# Minibinder swaps against a bacterial SDR family NAD(P)-dependent oxidoreductase

Target sequence: MACKHAVEGLTKSAALETAAFNIRVNAVAPGPIQIEMLDRITGSESGKAAMLATVPLKRAGMPEEIADAIIFVASEKASFMTGEVLRVNGGRTAA

Starting minibinder, 64 residues: PIGLFIFRGEKDGKPQYSIVILEAEDESELESISKIFANTKKGKILAKSLEEAKEVIEEIKKEQ

Computed backbone of the complex, before any changes:
């Protein structure tokens, strides 16, 4: 999708432009997330199974799991990390 | 859609900024994740488009 390239491009260019100002710029790209809307959209056992078939961990992620990734990337523990897109998707893109 | 979060903290008395761009599938996902930060005062959504994100980043650069 063109939007994925645009986010990666913005992340990289912003990271390069802001590094001199002691600013880091990274992105987080989630896979399927367990929210009330997801349950309504899948609507059936077969729809949910089809969605989960693309996820090696065999579940949707929780919003808190994505938030934890955002906090990590923002924290001092990731201080050498800038310009990166962190995919947090239960392994969906590993293949 | 995207959400842009800014984390502002201090280390050794100096400001330390980190920007995190969230690439959400839809507004519902973006809202659910951003809600977690609303009560912790850690991050704020400041942009929902690439154009807005560029503008916000330029503003942050000027503040440094």
């Amino acid at each position: 999708m063109a939007c994925k390239h645009a986010v990666e491009g913005l992340t990289k260019s912003a990271a390069l432009e802001t590094a001199a100002f002691n600013i880091r710029v990274n992105a987080v790209a989630p896979g399927p997330i367990q929210i009330e809307m997801l349950d309504r959209i899948t609507g059936s056992e077969s729809g949910k199974a089809a969605m989960l078939a693309t996820v090696p961990l065999k579940r949707a992620g929780m919003p808190e799991e994505i938030a934890d990734a955002i906090i990590f990337v923002a924290s001092e523990k990731a201080s050498f990390m800038t310009g990166e897109v962190l995919r947090v998707n239960g392994g969906r893109t590993a293949a | 859609p995207i959400g842009l979060f800014i984390f502002r903290g201090e280390k050794d008395g100096k400001p330390q900024y980190s920007i995190v761009i969230l690439e959400a599938e839809d507004e519902s996902e973006l809202e659910s994740i951003s809600k977690i930060f609303a009560n912790t005062k850690k991050g704020k959504i400041l942009a929902k488009s690439l154009e807005e994100a560029k503008e916000v980043i330029e503003e942050i650069k000027k503040e440094q």

The site centered on a target strand running from Ile23 to Pro30, with which the binder's second strand paired through backbone hydrogen bonds. On one side, the binder's first helix covered the target helix spanning Pro63 to Ala74. On the other, its second helix lay along the target helix bearing Val7, Leu10, Ala14 and Glu17.

All structures were computed, so every effect on binding is a prediction rather than a measurement. Each variant was made from the baseline, meaning the best design up to that point, and compared with it.

## The paired strand and its surroundings

Under I19R, predicted affinity fell far below the baseline. Like the isoleucine, binder Arg19 touched target Ile23 and Val25 and made backbone hydrogen bonds to Arg24 and Asn26, though the binder's C-terminal end lost contacts with target Thr18 and Ile23. Since the pairing survived, the likely cost was putting a long, charged side chain where a compact hydrophobic one had fitted.

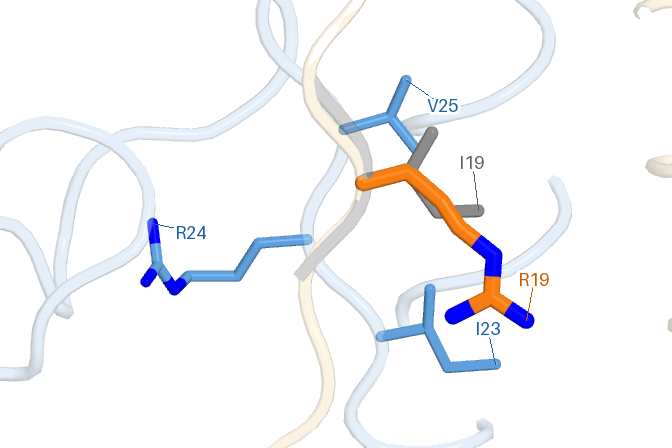
I19R beside target Ile23, Arg24 and Val25, with the old side chain gray, the new one orange and target residues blue. These views use one predicted model apiece and draw its polar contacts as dashes; some don't hold up in repeat predictions, and the text doesn't count them.

What I21A did to predicted binding was essentially nothing. Binder Ala21 no longer reached target Leu10, but kept the contact with Ala27 and the backbone bonds to Asn26 and Val28. The backbone may have mattered more here than side-chain bulk.

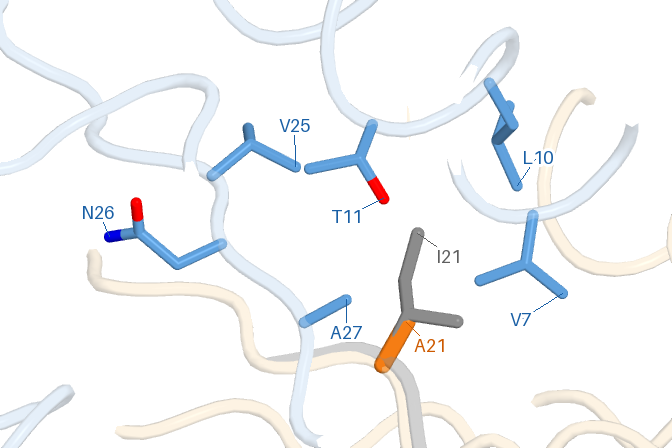
I21A near target Leu10, Asn26 and Ala27.

For I21F, the computed verdict was neutral. The ring kept the isoleucine's contacts and added target Thr11 and Val25. With neither a smaller nor a larger hydrophobic residue making a difference, the position appeared tolerant of size, and binder Ile21 stayed.

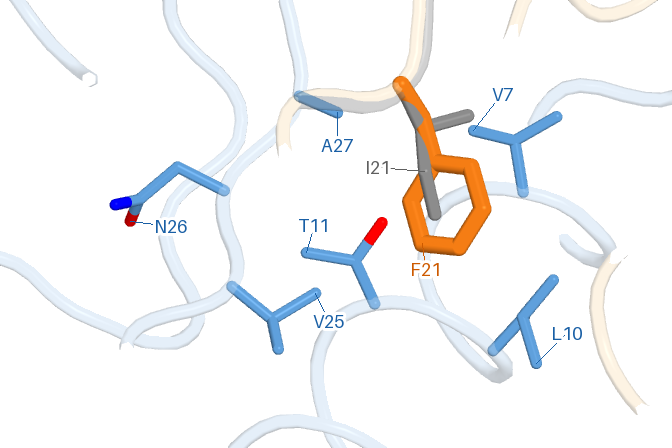
I21F near target Leu10, Thr11, Val25 and Ala27.

Modeled affinity after E29L stood level with the baseline. Glu29, in the binder's first helix, had rested against Ile33 in a target loop, and leucine reached target Pro30 as well. Although the chemistry suited these nonpolar neighbors, it brought no gain.

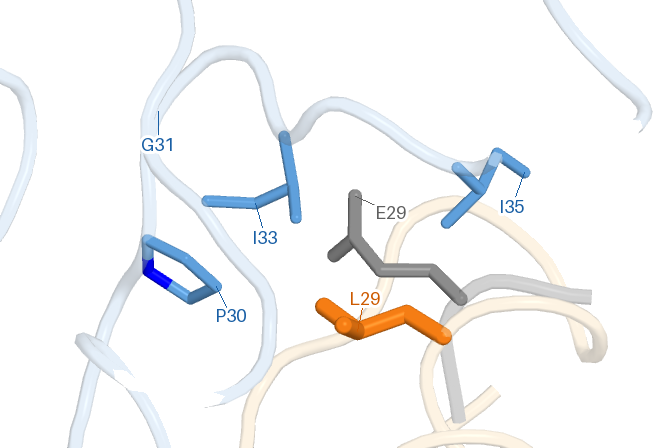
E29L beside target Pro30, Ile33 and Ile35.

With E23P, predicted affinity moved upward, and this variant became the baseline. Glu23, at the end of the binder's paired strand, had touched target Lys4 and Val7 and made a backbone hydrogen bond to Val28. Proline, which has no amide hydrogen, lost that bond and the Lys4 contact while keeping Val7 and adding Ala29. Binder Phe5 also gained target Ile70, and binder Val20 gained target Val28. A rigid, nonpolar strand end may have repaid the lost bond.

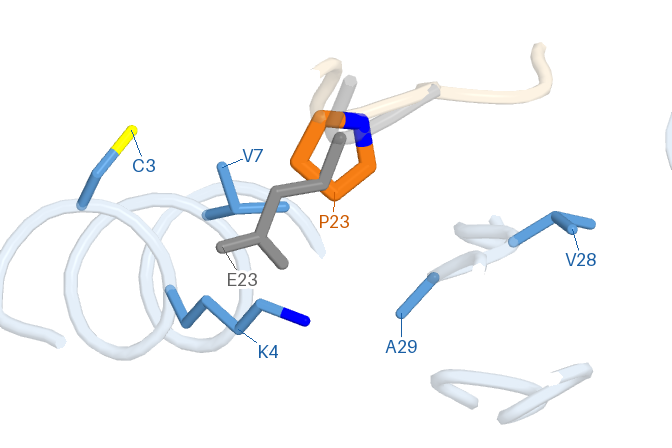
E23P among target Lys4, Val7, Val28 and Ala29.

## The flanking helices and the rim

Relative to the new baseline, K61M left modeled binding essentially unchanged. Lys61, in the binder's second helix, had lain against target Thr18 and Phe21. Methionine kept both and also touched target Glu17, suggesting that the positive charge was dispensable.

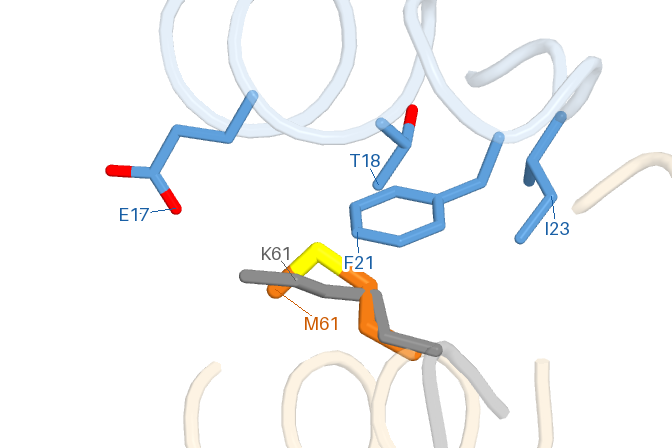
K61M near target Glu17, Thr18 and Phe21.

For E29L, now alongside binder Pro23, the predicted verdict was neutral. Leucine again added target Pro30 to the contact with target Ile33, while binder Val20 lost target Val28. The extra nonpolar contact helped in neither background.

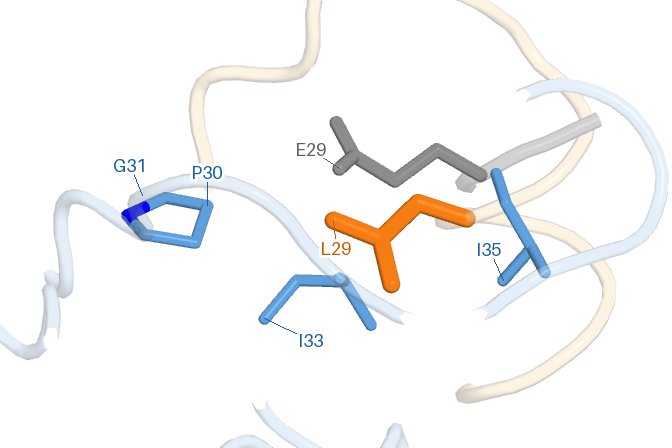
E29L in the Pro23 binder, beside target Pro30, Ile33 and Ile35.

Computed affinity after E29R was about that of the baseline. Arginine lay against target Ile35 instead of target Ile33. Acidic, hydrophobic and basic residues had now fared alike, so this target loop seemed to ask little of binder position 29.

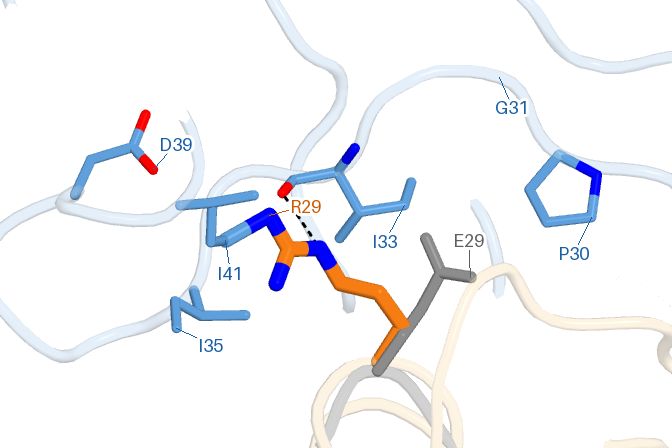
E29R near target Ile33, Ile35, Asp39 and Ile41.

Under E58R, predicted affinity held steady. Glu58, in the binder's second helix, had sat close to the similarly charged target Glu17. Reversing the charge removed that possible repulsion, but arginine found no lasting partner on the target, which may explain the lack of benefit.

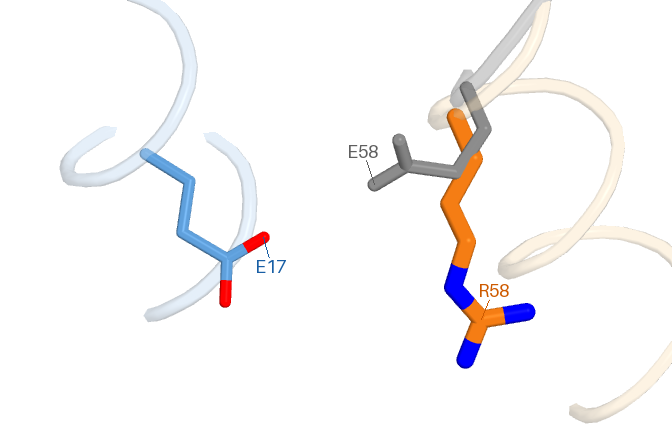
E58R and target Glu17.

S32K did next to nothing to expected binding. Ser32, in the binder's first helix, had touched target Pro63, and the longer lysine extended to target Ile35 too. Such a contact from a flexible side chain was probably worth little.

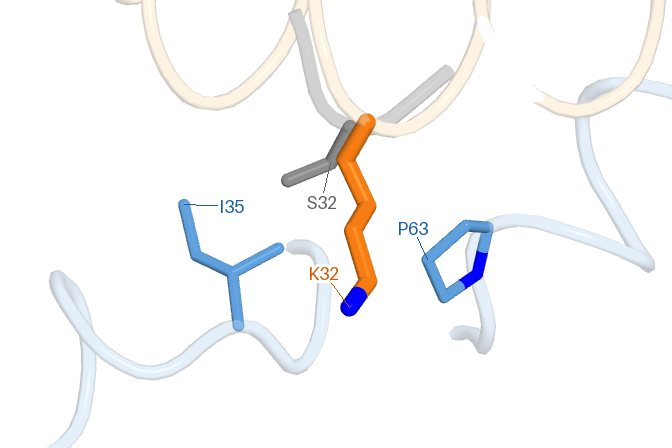
S32K near target Ile35 and Pro63.

The modeled verdict on I33V was neutral. Although shorter than isoleucine, binder Val33 still met target Pro63 and Ile66, and it added Ala67. Either branched hydrophobic residue seemed enough to cover this nonpolar face of the target helix.

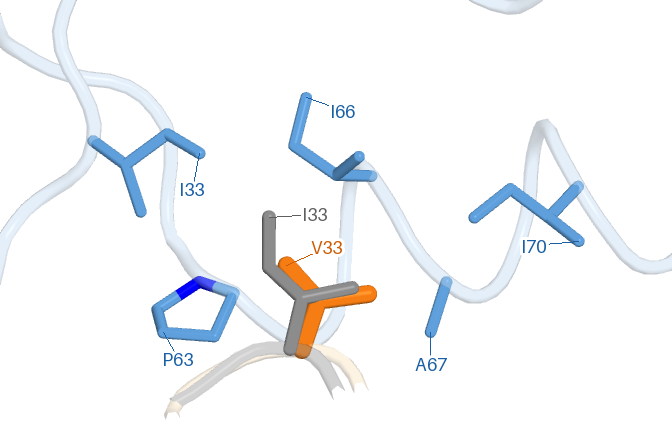
I33V facing target Pro63, Ile66 and Ala67.

After K11E, predicted affinity stood level with the baseline. Lys11, in the binder's first strand, had only grazed target Ser79, and glutamate merely brushed target Asn22. With so little contact, the sign of the charge apparently made no difference.

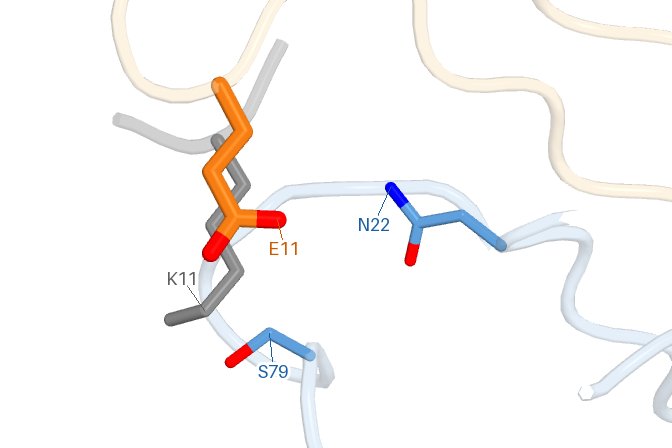
K11E with target Asn22 and Ser79.

Under L50Y, computed affinity stayed about where it was. Leu50, in the binder's second helix, had contacted target Ala6, Val7 and Leu10. Tyrosine kept Ala6 and Leu10 but lost Val7, its ring perhaps giving comparable cover.

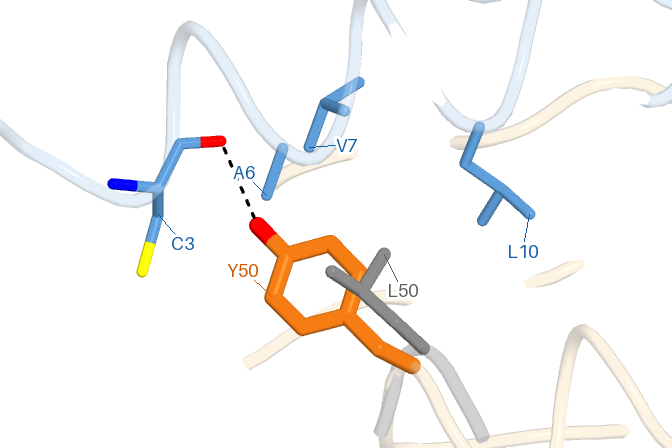
L50Y beside target Ala6, Val7 and Leu10.

I36V had essentially no effect on predicted binding. Ile36, in the binder's first helix, had spanned target Pro63, Glu64 and Ala67, whereas valine fell short of Pro63. That contact appeared expendable, and the baseline still carried E23P alone.

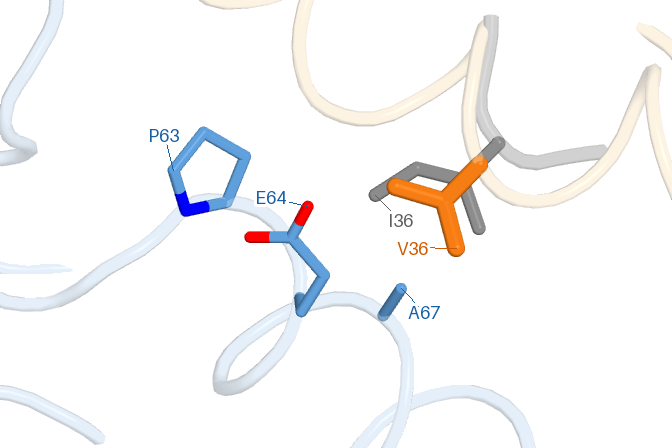
I36V facing target Pro63, Glu64 and Ala67.

For I60L, the predicted verdict was favorable, and the swap joined E23P in the baseline. Binder Ile60 had touched target Ile23, yet leucine made no persistent target contact. Elsewhere on the second helix, binder Lys54 formed a salt bridge with target Glu17, and binder Leu50 moved from target Ala6 and Leu10 to Ala14. On the strand, binder Ile21 gained target Val25 while binder Tyr17 lost target Ile23. Leucine's own contacts did not explain the gain, which may have come from a reseating of the helix.

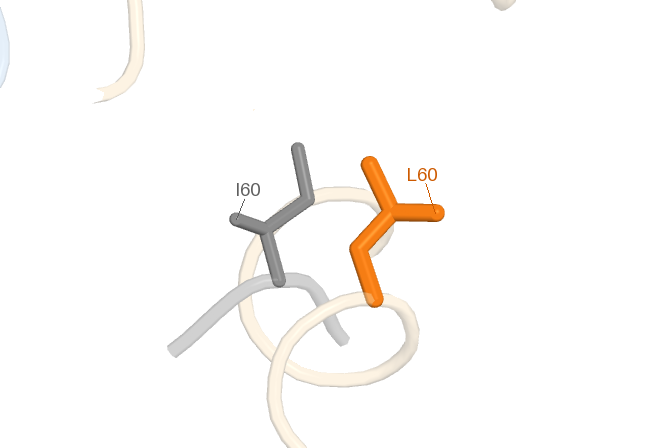
I60L, with the old binder laid onto the new pose and no target residue close enough to draw.

## The strand center and the first helix

Modeled affinity after I19L stood below the baseline, so binder Ile19 stayed. Leucine retained target Ile23 and Val25 and the backbone bonds to Arg24 and Asn26. Earlier in the strand, however, binder Pro15 and Gln16 lost hydrogen bonds to target Asn22 and Arg24, respectively. Together with I19R, this suggested that hydrophobicity alone was insufficient and that isoleucine's β-branched shape, well suited to strands, mattered too.

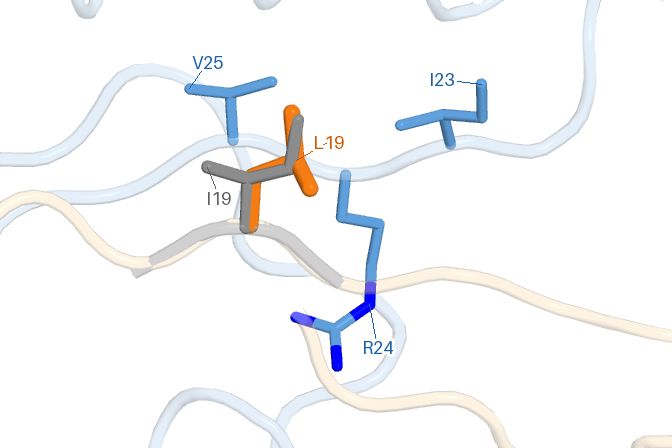
I19L beside target Ile23, Arg24 and Val25.

Under S32K, this time with binder Leu60 present, predicted affinity did not move appreciably. Serine had only skimmed target Ile35, whereas lysine lay against both Ile35 and Pro63. As before, the longer reach brought no advantage, and the swap was not kept.

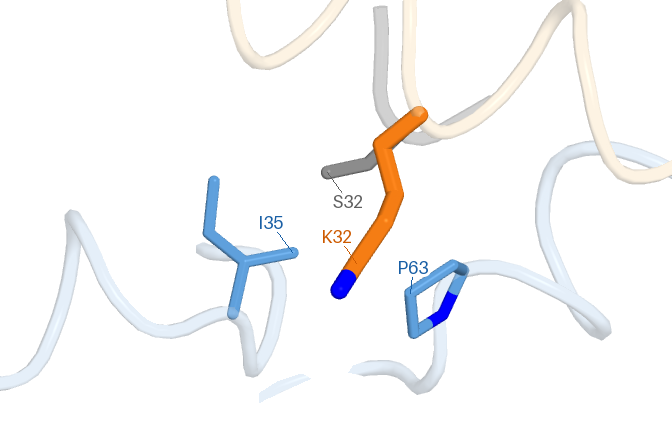
S32K in the Leu60 binder, near target Ile35 and Pro63.

## The whole interface

The best design carried E23P/I60L. It was predicted to bind far better than the starting design, and its interface was modeled with confidence.

Final sequence: PIGLFIFRGEKDGKPQYSIVILPAEDESELESISKIFANTKKGKILAKSLEEAKEVIEELKKEQ

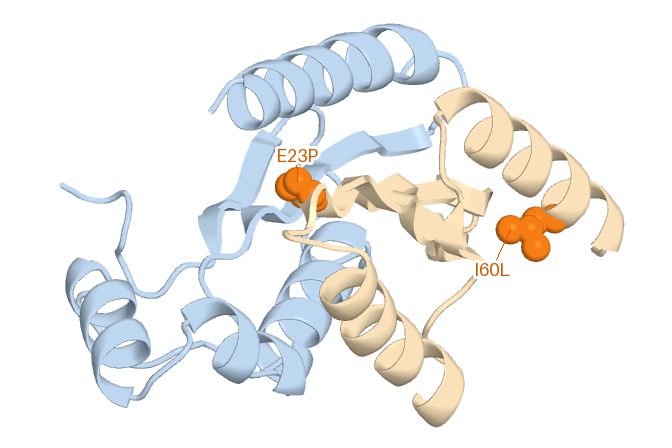
The final complex, with the target pale blue, the binder pale orange and the E23P/I60L side chains as orange spheres.

The predictions favored a binder strand paired along target Asn22 to Val28, with nonpolar side chains on both faces. They preferred isoleucine at binder position 19, against target Ile23 and Val25, and proline at position 23, against target Val7, Ala29 and Pro30. Binder Phe5, Phe7, Val20, Leu22 and Phe37 covered the hydrophobic patch around target Ile70, though none was varied. At binder positions 33 and 36, isoleucine or valine served. In the second helix, the predictions favored Leu60, which came with a salt bridge from binder Lys54 to target Glu17.

The swaps to avoid were leucine and especially arginine at binder position 19. Changing size at binder positions 21 and 50, or charge at 11, 29, 32, 58 and 61, was tolerated but offered no predicted gain.